# Designing a minibinder for a family 2 glycosyl transferase

This site on a family 2 glycosyl transferase from Thermaceae poses two chemical problems at once. Its helices present mostly greasy side chains, while its loops mix acids, bases and tyrosines. A 94-residue minibinder has to fit both surfaces.

Target sequence: MSEPLATVLIPAYNEEATIAQVVEAVKPAGFPVVVVDDGSSDRTAERAAAAGARVVRLPVNRGKGGAYAAGLAEVVSPYVILLDADLTGLKPEHLRVLLDPLLEGEADMTVGVFRGGRWLSDIGNRITPQLSGQRALARDRLRELPGLAQARYDVELKLTRYARSRGWRVRYVPLEGVGQRLKEEKRGLLAGLAHRLRMYLQILRYALRPKA

Starting binder: SSEELNETLAVIAQYLVLIFMALARDQPPRLADHRRSLKPLAERARRLDSSLPELYRNLDYLANVDPSDDDFDDEEFADALENAMDLLAEYFLQ

All structures and outcomes here are computed, and none comes from an assay. Each design mutates the working design, meaning the best binder so far, and is compared with it.

## Helices 1 and 2

Imagine a design that differs from the start only by glutamate in place of Asp33. How would its affinity compare? It is predicted to be lower. Asp33, in helix 2, forms a salt bridge with target Arg152 and rests against target Tyr153. The variant cannot be placed reliably on the target. Since glutamate keeps the charge, its extra length may be the difficulty.

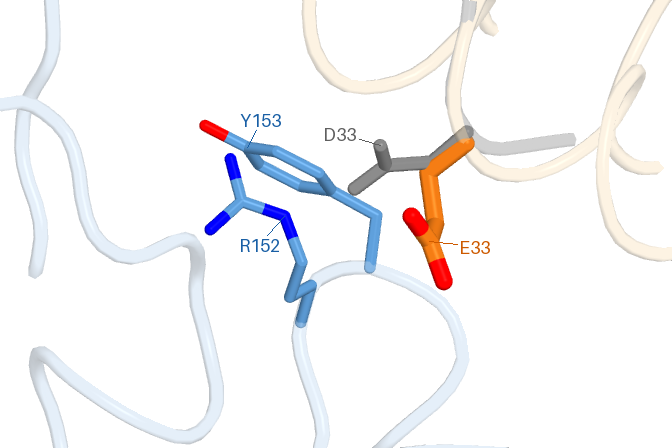
Glutamate (orange) in place of Asp33 (gray), with target Arg152 and Tyr153 (blue). Only one of the repeated predictions is pictured each time, with dashes for its possible hydrogen bonds; the description keeps to bonds found in a majority of the models.

Would phenylalanine in place of Ala10 tighten or loosen the grip? The prediction is a looser grip. Ala10, in helix 1, lies against target Leu208. The variant's position is uncertain, but a ring may crowd a spot that suits a methyl group.

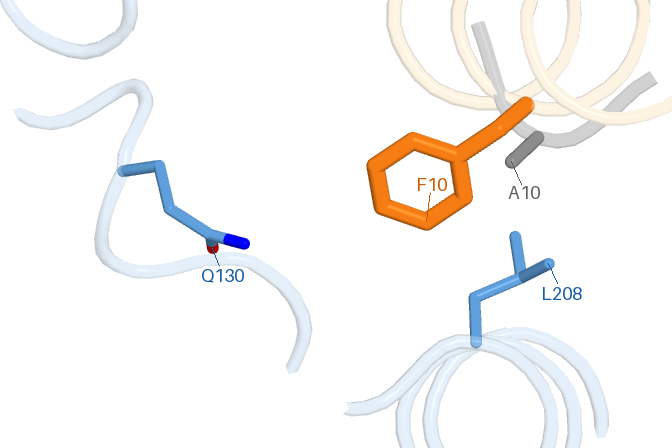
Phenylalanine in place of Ala10, with target Gln130 and Leu208.

Do serine in place of Asp33 and leucine in place of Asp74 hurt binding? Yes, predicted binding suffers, and no clear arrangement emerges. The aspartates, in helices 2 and 4, pair with target Arg152 and Lys186 respectively. Neither replacement can form a salt bridge, so either could be responsible.

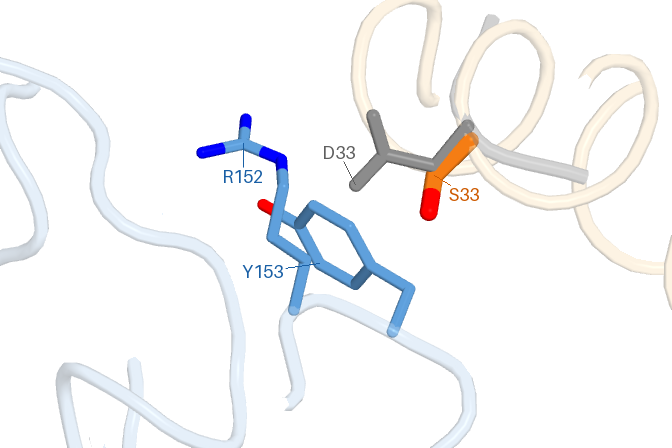
Serine in place of Asp33, with target Arg152 and Tyr153.

Would you expect phenylalanine in place of Arg30 to loosen the hold? Yes, the modelled hold loosens. Arg30, in helix 2, touches target Tyr153 but sits near the like charge of target Lys64. Phenylalanine removes that repulsion, so perhaps its rigid ring fits poorly, though the complex is too uncertain to tell.

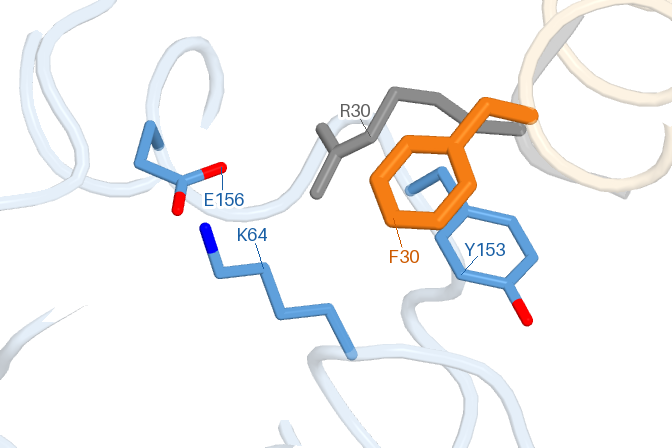
Phenylalanine in place of Arg30, with target Lys64, Tyr153 and Glu156.

## Along helix 1 and its neighbours

Might a design with methionine in place of Gln14 and glutamine in place of Ala24 bind more poorly? Yes, poorer binding is expected. In helix 1, Gln14 meets target Leu208, while Ala24 touches target Leu190 and shares a backbone hydrogen bond with target Lys183. That close approach may leave glutamine little room, but the new contacts are unresolved and either mutation could matter.

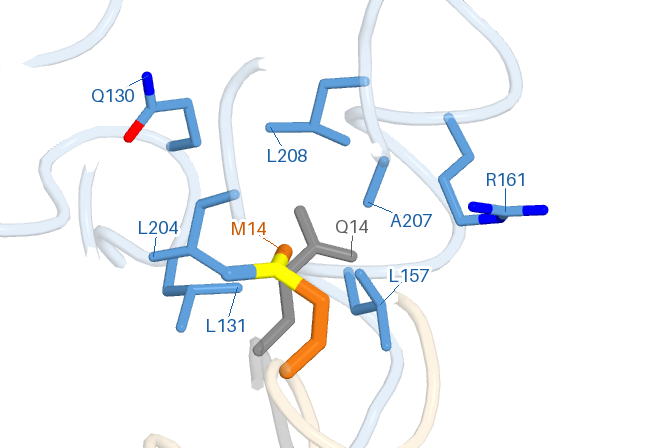
Methionine in place of Gln14, with target residues including Leu131, Leu157 and Leu208.

Is proline in place of Arg25, with leucine in place of Met85, an improvement? No, it is a predicted regression, with no dependable placement. Arg25 forms salt bridges with target Asp84 and Asp86, and Met85, in helix 4, lies on target Leu197 and Tyr200. Proline removes the charge and may distort helix 1, although branched leucine could also fit less well.

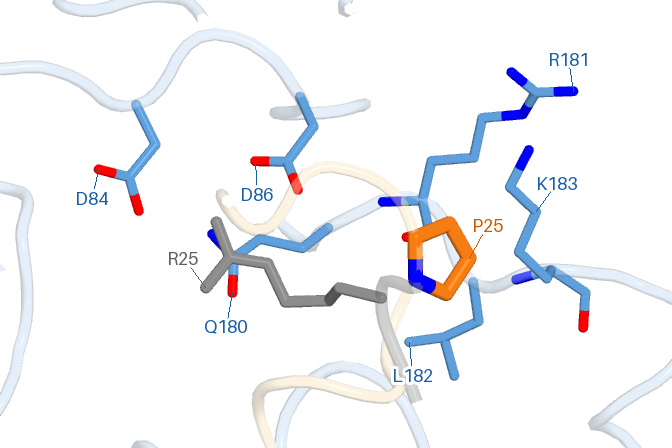
Proline in place of Arg25, overlaid on the earlier design's pose, with target Asp84, Asp86 and Gln180.

Suppose the only mutation is isoleucine in place of Val17. How would affinity compare? Computed affinity falls. Val17, in helix 1, only grazes target Ile127, Thr128 and Leu204, and the variant has no settled position. The contacts do not explain why one extra carbon is costly.

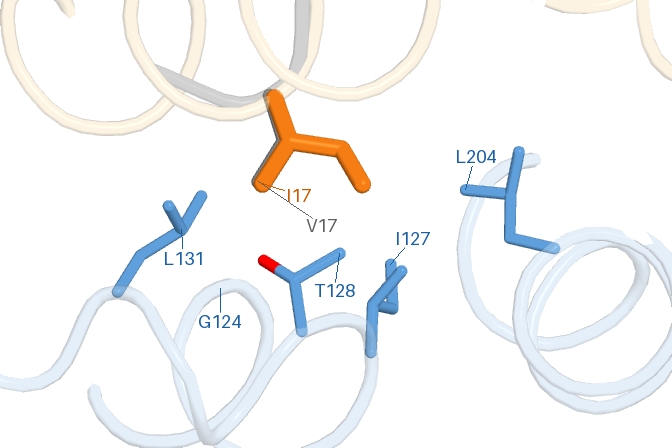
Isoleucine in place of Val17, overlaid on the earlier design's pose, with target Ile127, Thr128 and Leu204.

Would glycine in place of Gln14 and leucine in place of Phe92 tighten or loosen the grip? They are predicted to loosen it. Gln14 touches target Leu208, and Phe92, in helix 4, covers target Ile203 and Ala207. Both side chains shrink, and glycine tends to destabilize helices, but the uncertain structure cannot separate these possible costs.

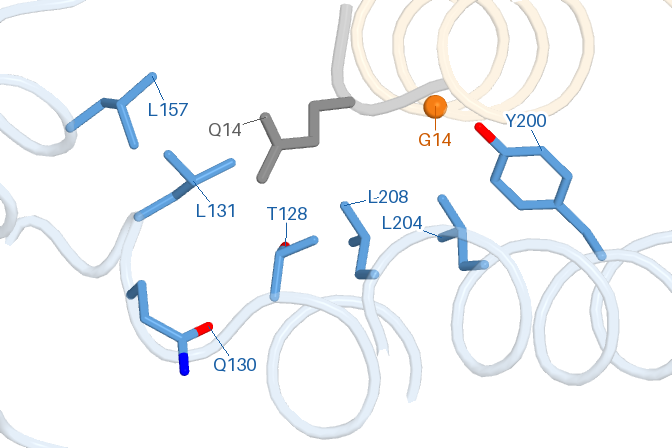
Glycine in place of Gln14, with target residues including Leu131, Leu204 and Leu208.

Do arginine in place of Ala13 and threonine in place of Asp33 hurt binding? Yes, computed binding weakens, and the new contacts are unclear. Ala13, in helix 1, just brushes target Leu204, a potentially awkward neighbour for a long, charged side chain. Threonine, meanwhile, cannot keep the salt bridge to target Arg152.

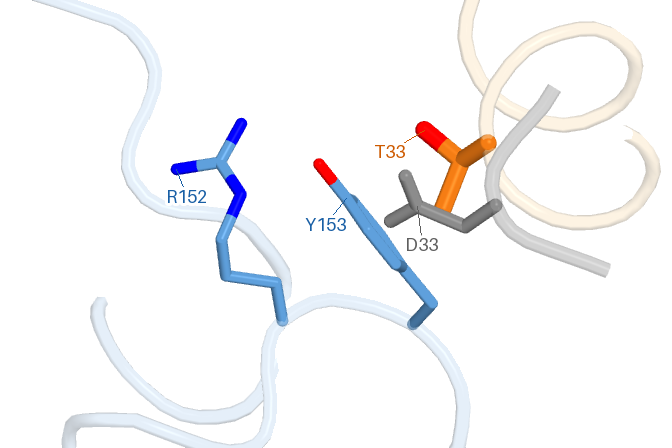
Threonine in place of Asp33, with target Arg152 and Tyr153.

## Around the target's loops

Would you expect serine in place of Arg25 to loosen the hold? Yes, a looser hold is predicted, with no reliable fit. Arg25 reaches from helix 1 to target Asp84, Asp86 and Gln180. Serine is short and neutral, so this single mutation suggests that arginine's charge, reach or both matter.

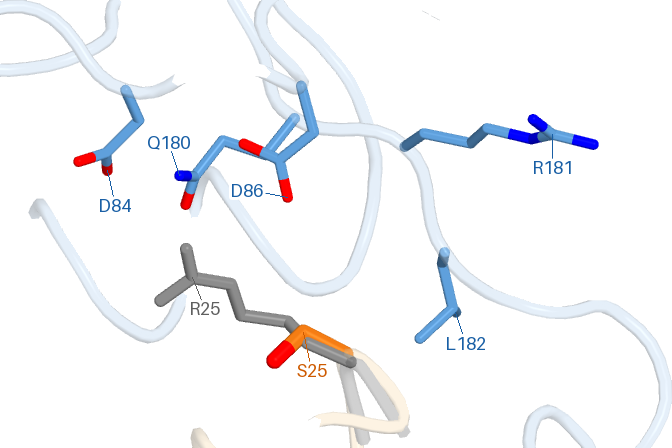
Serine in place of Arg25, with target Asp84, Asp86 and Gln180.

Might glutamate in place of Arg25, with tryptophan in place of the binder's Asp86, make binding poorer? Yes, it is expected to. Glutamate would face the two target aspartates that arginine pairs with. Tryptophan replaces a helix 4 acid that pairs with target Arg196 and hydrogen-bonds to target Tyr200. The complex is poorly defined, and either mutation could contribute.

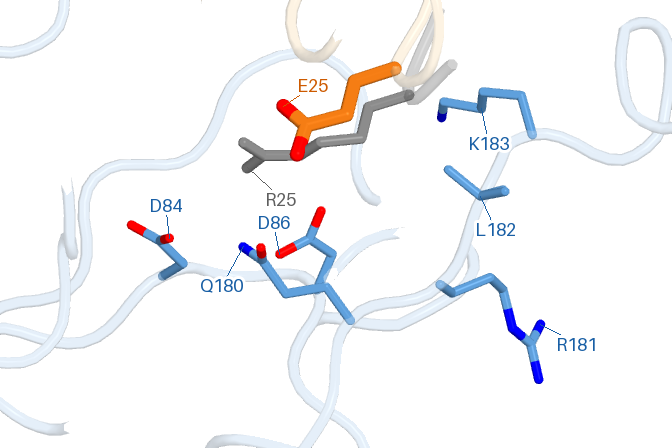
Glutamate in place of Arg25, with target Asp84, Asp86 and Gln180.

Does alanine in place of Arg30 improve binding? Yes, it is a predicted improvement, and it replaces the start as the working design. Alanine still touches target Tyr153 but puts no positive charge beside target Lys64. Since phenylalanine also removes the charge and fares worse, size or shape probably counts too. Elsewhere, binder Val17 gains contact with target Leu131 and Leu201, and binder Phe20 with target Ala194, while binder Asp86 loses its backbone hydrogen bond to target Tyr200.

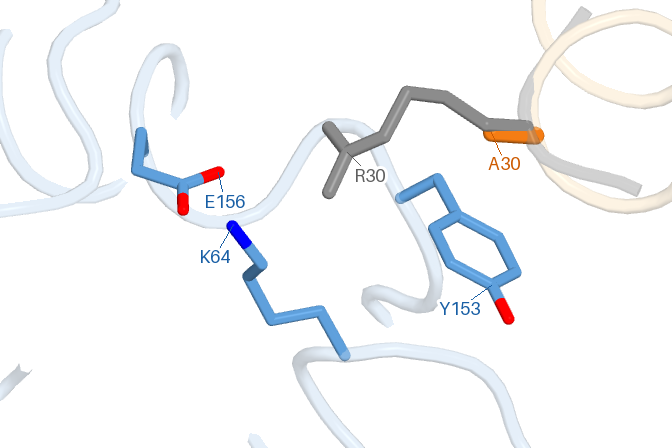
Alanine in place of Arg30, with target Lys64, Tyr153 and Glu156.

Imagine the working design with isoleucine in place of Tyr15 and serine in place of Pro29. How would its affinity compare? It is predicted to be far lower, with no trustworthy placement. In the starting complex, Tyr15 of helix 1 hydrogen-bonds to target Asp154, and Pro29 of helix 2 nestles against target Tyr13 and Tyr153. Isoleucine lacks the hydroxyl and serine offers little nonpolar surface, so both are plausible causes.

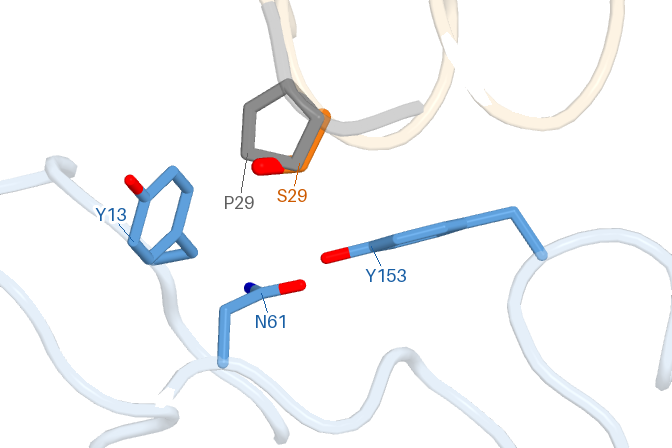
Serine in place of Pro29, with target Tyr13, Asn61 and Tyr153.

Would lysine in place of Gln27 and methionine in place of Ala30 tighten or loosen the grip? Likely neither: predicted binding is about the same, and the working design stands. Gln27, in a binder loop, skims target Glu15 and Asp86, whereas lysine forms salt bridges with both. Methionine, like alanine, touches target Tyr153. The bridges may only repay the cost of shedding water, or the mutations may offset each other.

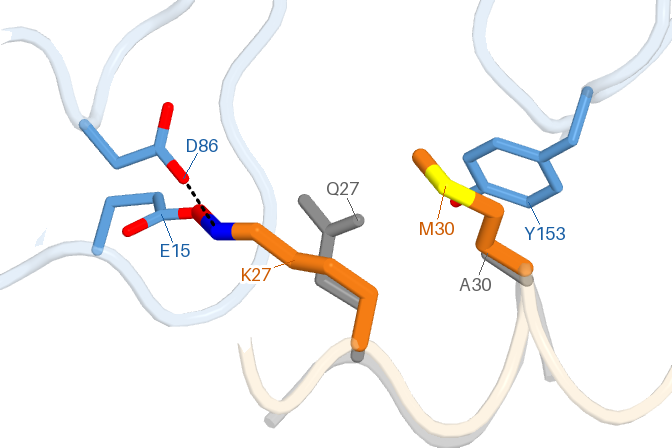
Lysine in place of Gln27 and methionine in place of Ala30, with target Glu15, Asp86 and Tyr153.

## The target's helical face

Do arginine in place of the binder's Asp86 and isoleucine in place of Leu88 hurt binding? No, they help predicted binding greatly, and both are carried forward. Neither helix 4 position has a steady target contact just beforehand. Now Arg86 lies against target Tyr200 and Ile88 against target Leu204, while binder Ala89 gains contact with target Ile203. Better packing along the helix is a likely reason, though neither mutation is tested alone.

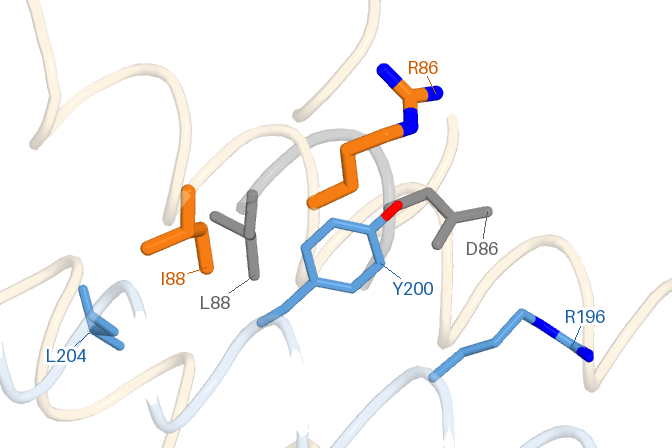
Arginine in place of binder Asp86 and isoleucine in place of Leu88, with target Arg196, Tyr200 and Leu204.

Would you expect isoleucine in place of Ala30 and phenylalanine in place of Ile88 to loosen the hold? Yes, the modelled hold is far looser. Ala30 and Ile88 already touch target Tyr153 and Leu204 respectively. Extra bulk could crowd either spot, but there is no reliable structure to show which.

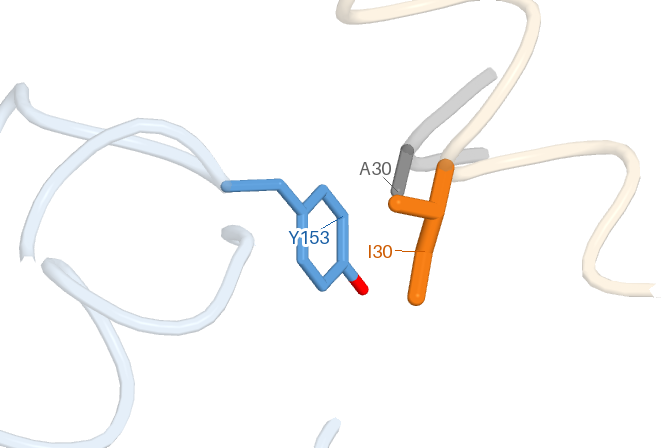
Isoleucine in place of Ala30, with target Tyr153.

Might a design with tryptophan in place of Leu23 and alanine in place of Glu82 bind more poorly? No, it is expected to bind better, and it becomes the working design. In helix 1, Leu23 touches target Leu190, and tryptophan extends to target Leu193 as well. In helix 4, Ala82 still touches target Arg196 but gives up the salt bridge, which binder Asp79 takes over. Binder Pro29 also gains contact with target Asn61. The wider greasy contact, the exchanged bridge or both may explain the gain.

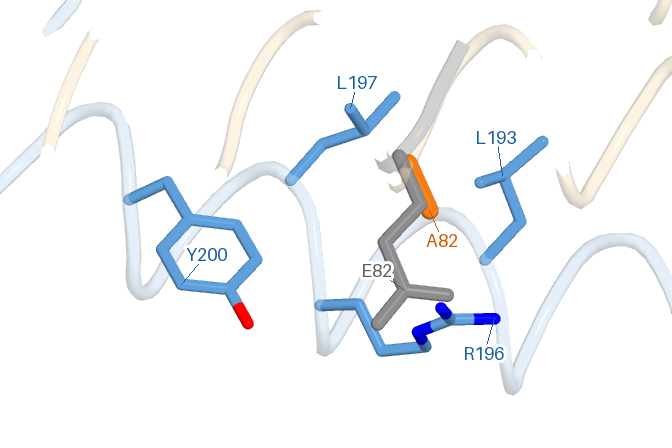
Alanine in place of Glu82, with target Leu193, Arg196, Leu197 and Tyr200.

Is aspartate in place of Val11, with valine in place of Ala13, an improvement? No, predicted binding is about unchanged, and neither helix 1 mutation is kept. Val11 has no lasting contact, whereas aspartate pairs with target Arg161. Val13 settles against target Leu204, which alanine only grazes. Binder Met85 also reaches target Leu204, but binder Ala89 loses target Ile203, so gains and costs may cancel.

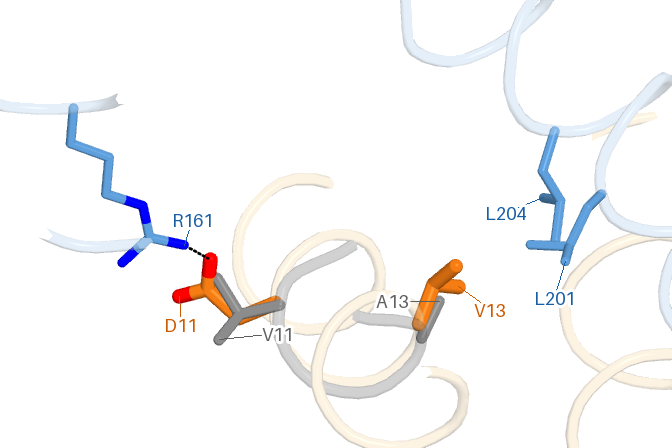
Aspartate in place of Val11 and valine in place of Ala13, with target Arg161, Leu201 and Leu204.

## The whole interface

The best design overall carries Trp23, Ala30, Ala82, Arg86 and Ile88. It is predicted to bind far better than the start, and its interface is modelled with confidence.

Final binder: SSEELNETLAVIAQYLVLIFMAWARDQPPALADHRRSLKPLAERARRLDSSLPELYRNLDYLANVDPSDDDFDDEEFADALANAMRLIAEYFLQ

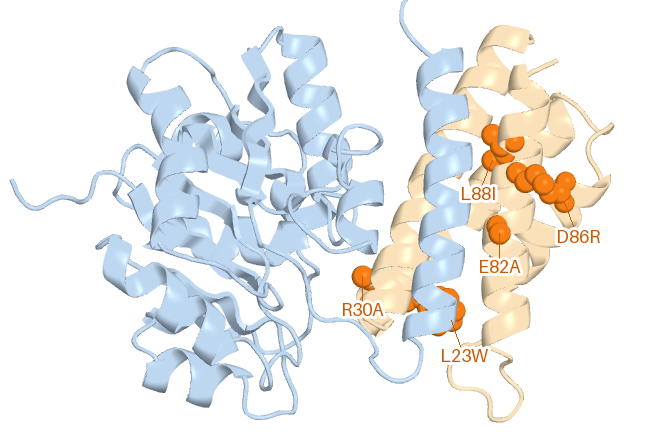
The final complex, with the target pale blue, the binder pale orange and side chains that differ from the start as orange spheres.

Against the target's loops, the predictions favor matched charges: binder Arg25 for target Asp84 and Asp86, and a short acid, binder Asp33, for target Arg152. Binder Asp74 pairs with target Lys186, though its contribution is not isolated. Beside target Tyr153, they favor compact binder residues, Pro29 and Ala30.

Against the target's helices, they favor broad nonpolar packing from binder Val17, Phe20, Trp23, Met85, Ile88 and Phe92, with binder Arg86 lying on target Tyr200 and an acid within reach of target Arg196. Much of this rests on contacts and paired mutations.

The predictions argue against removing the charge at binder position 25, lengthening the acid at 33, putting phenylalanine at 10 or 30, or putting isoleucine at 17. They favor a close fit to both surfaces, and added salt bridges do not reliably bring a further gain.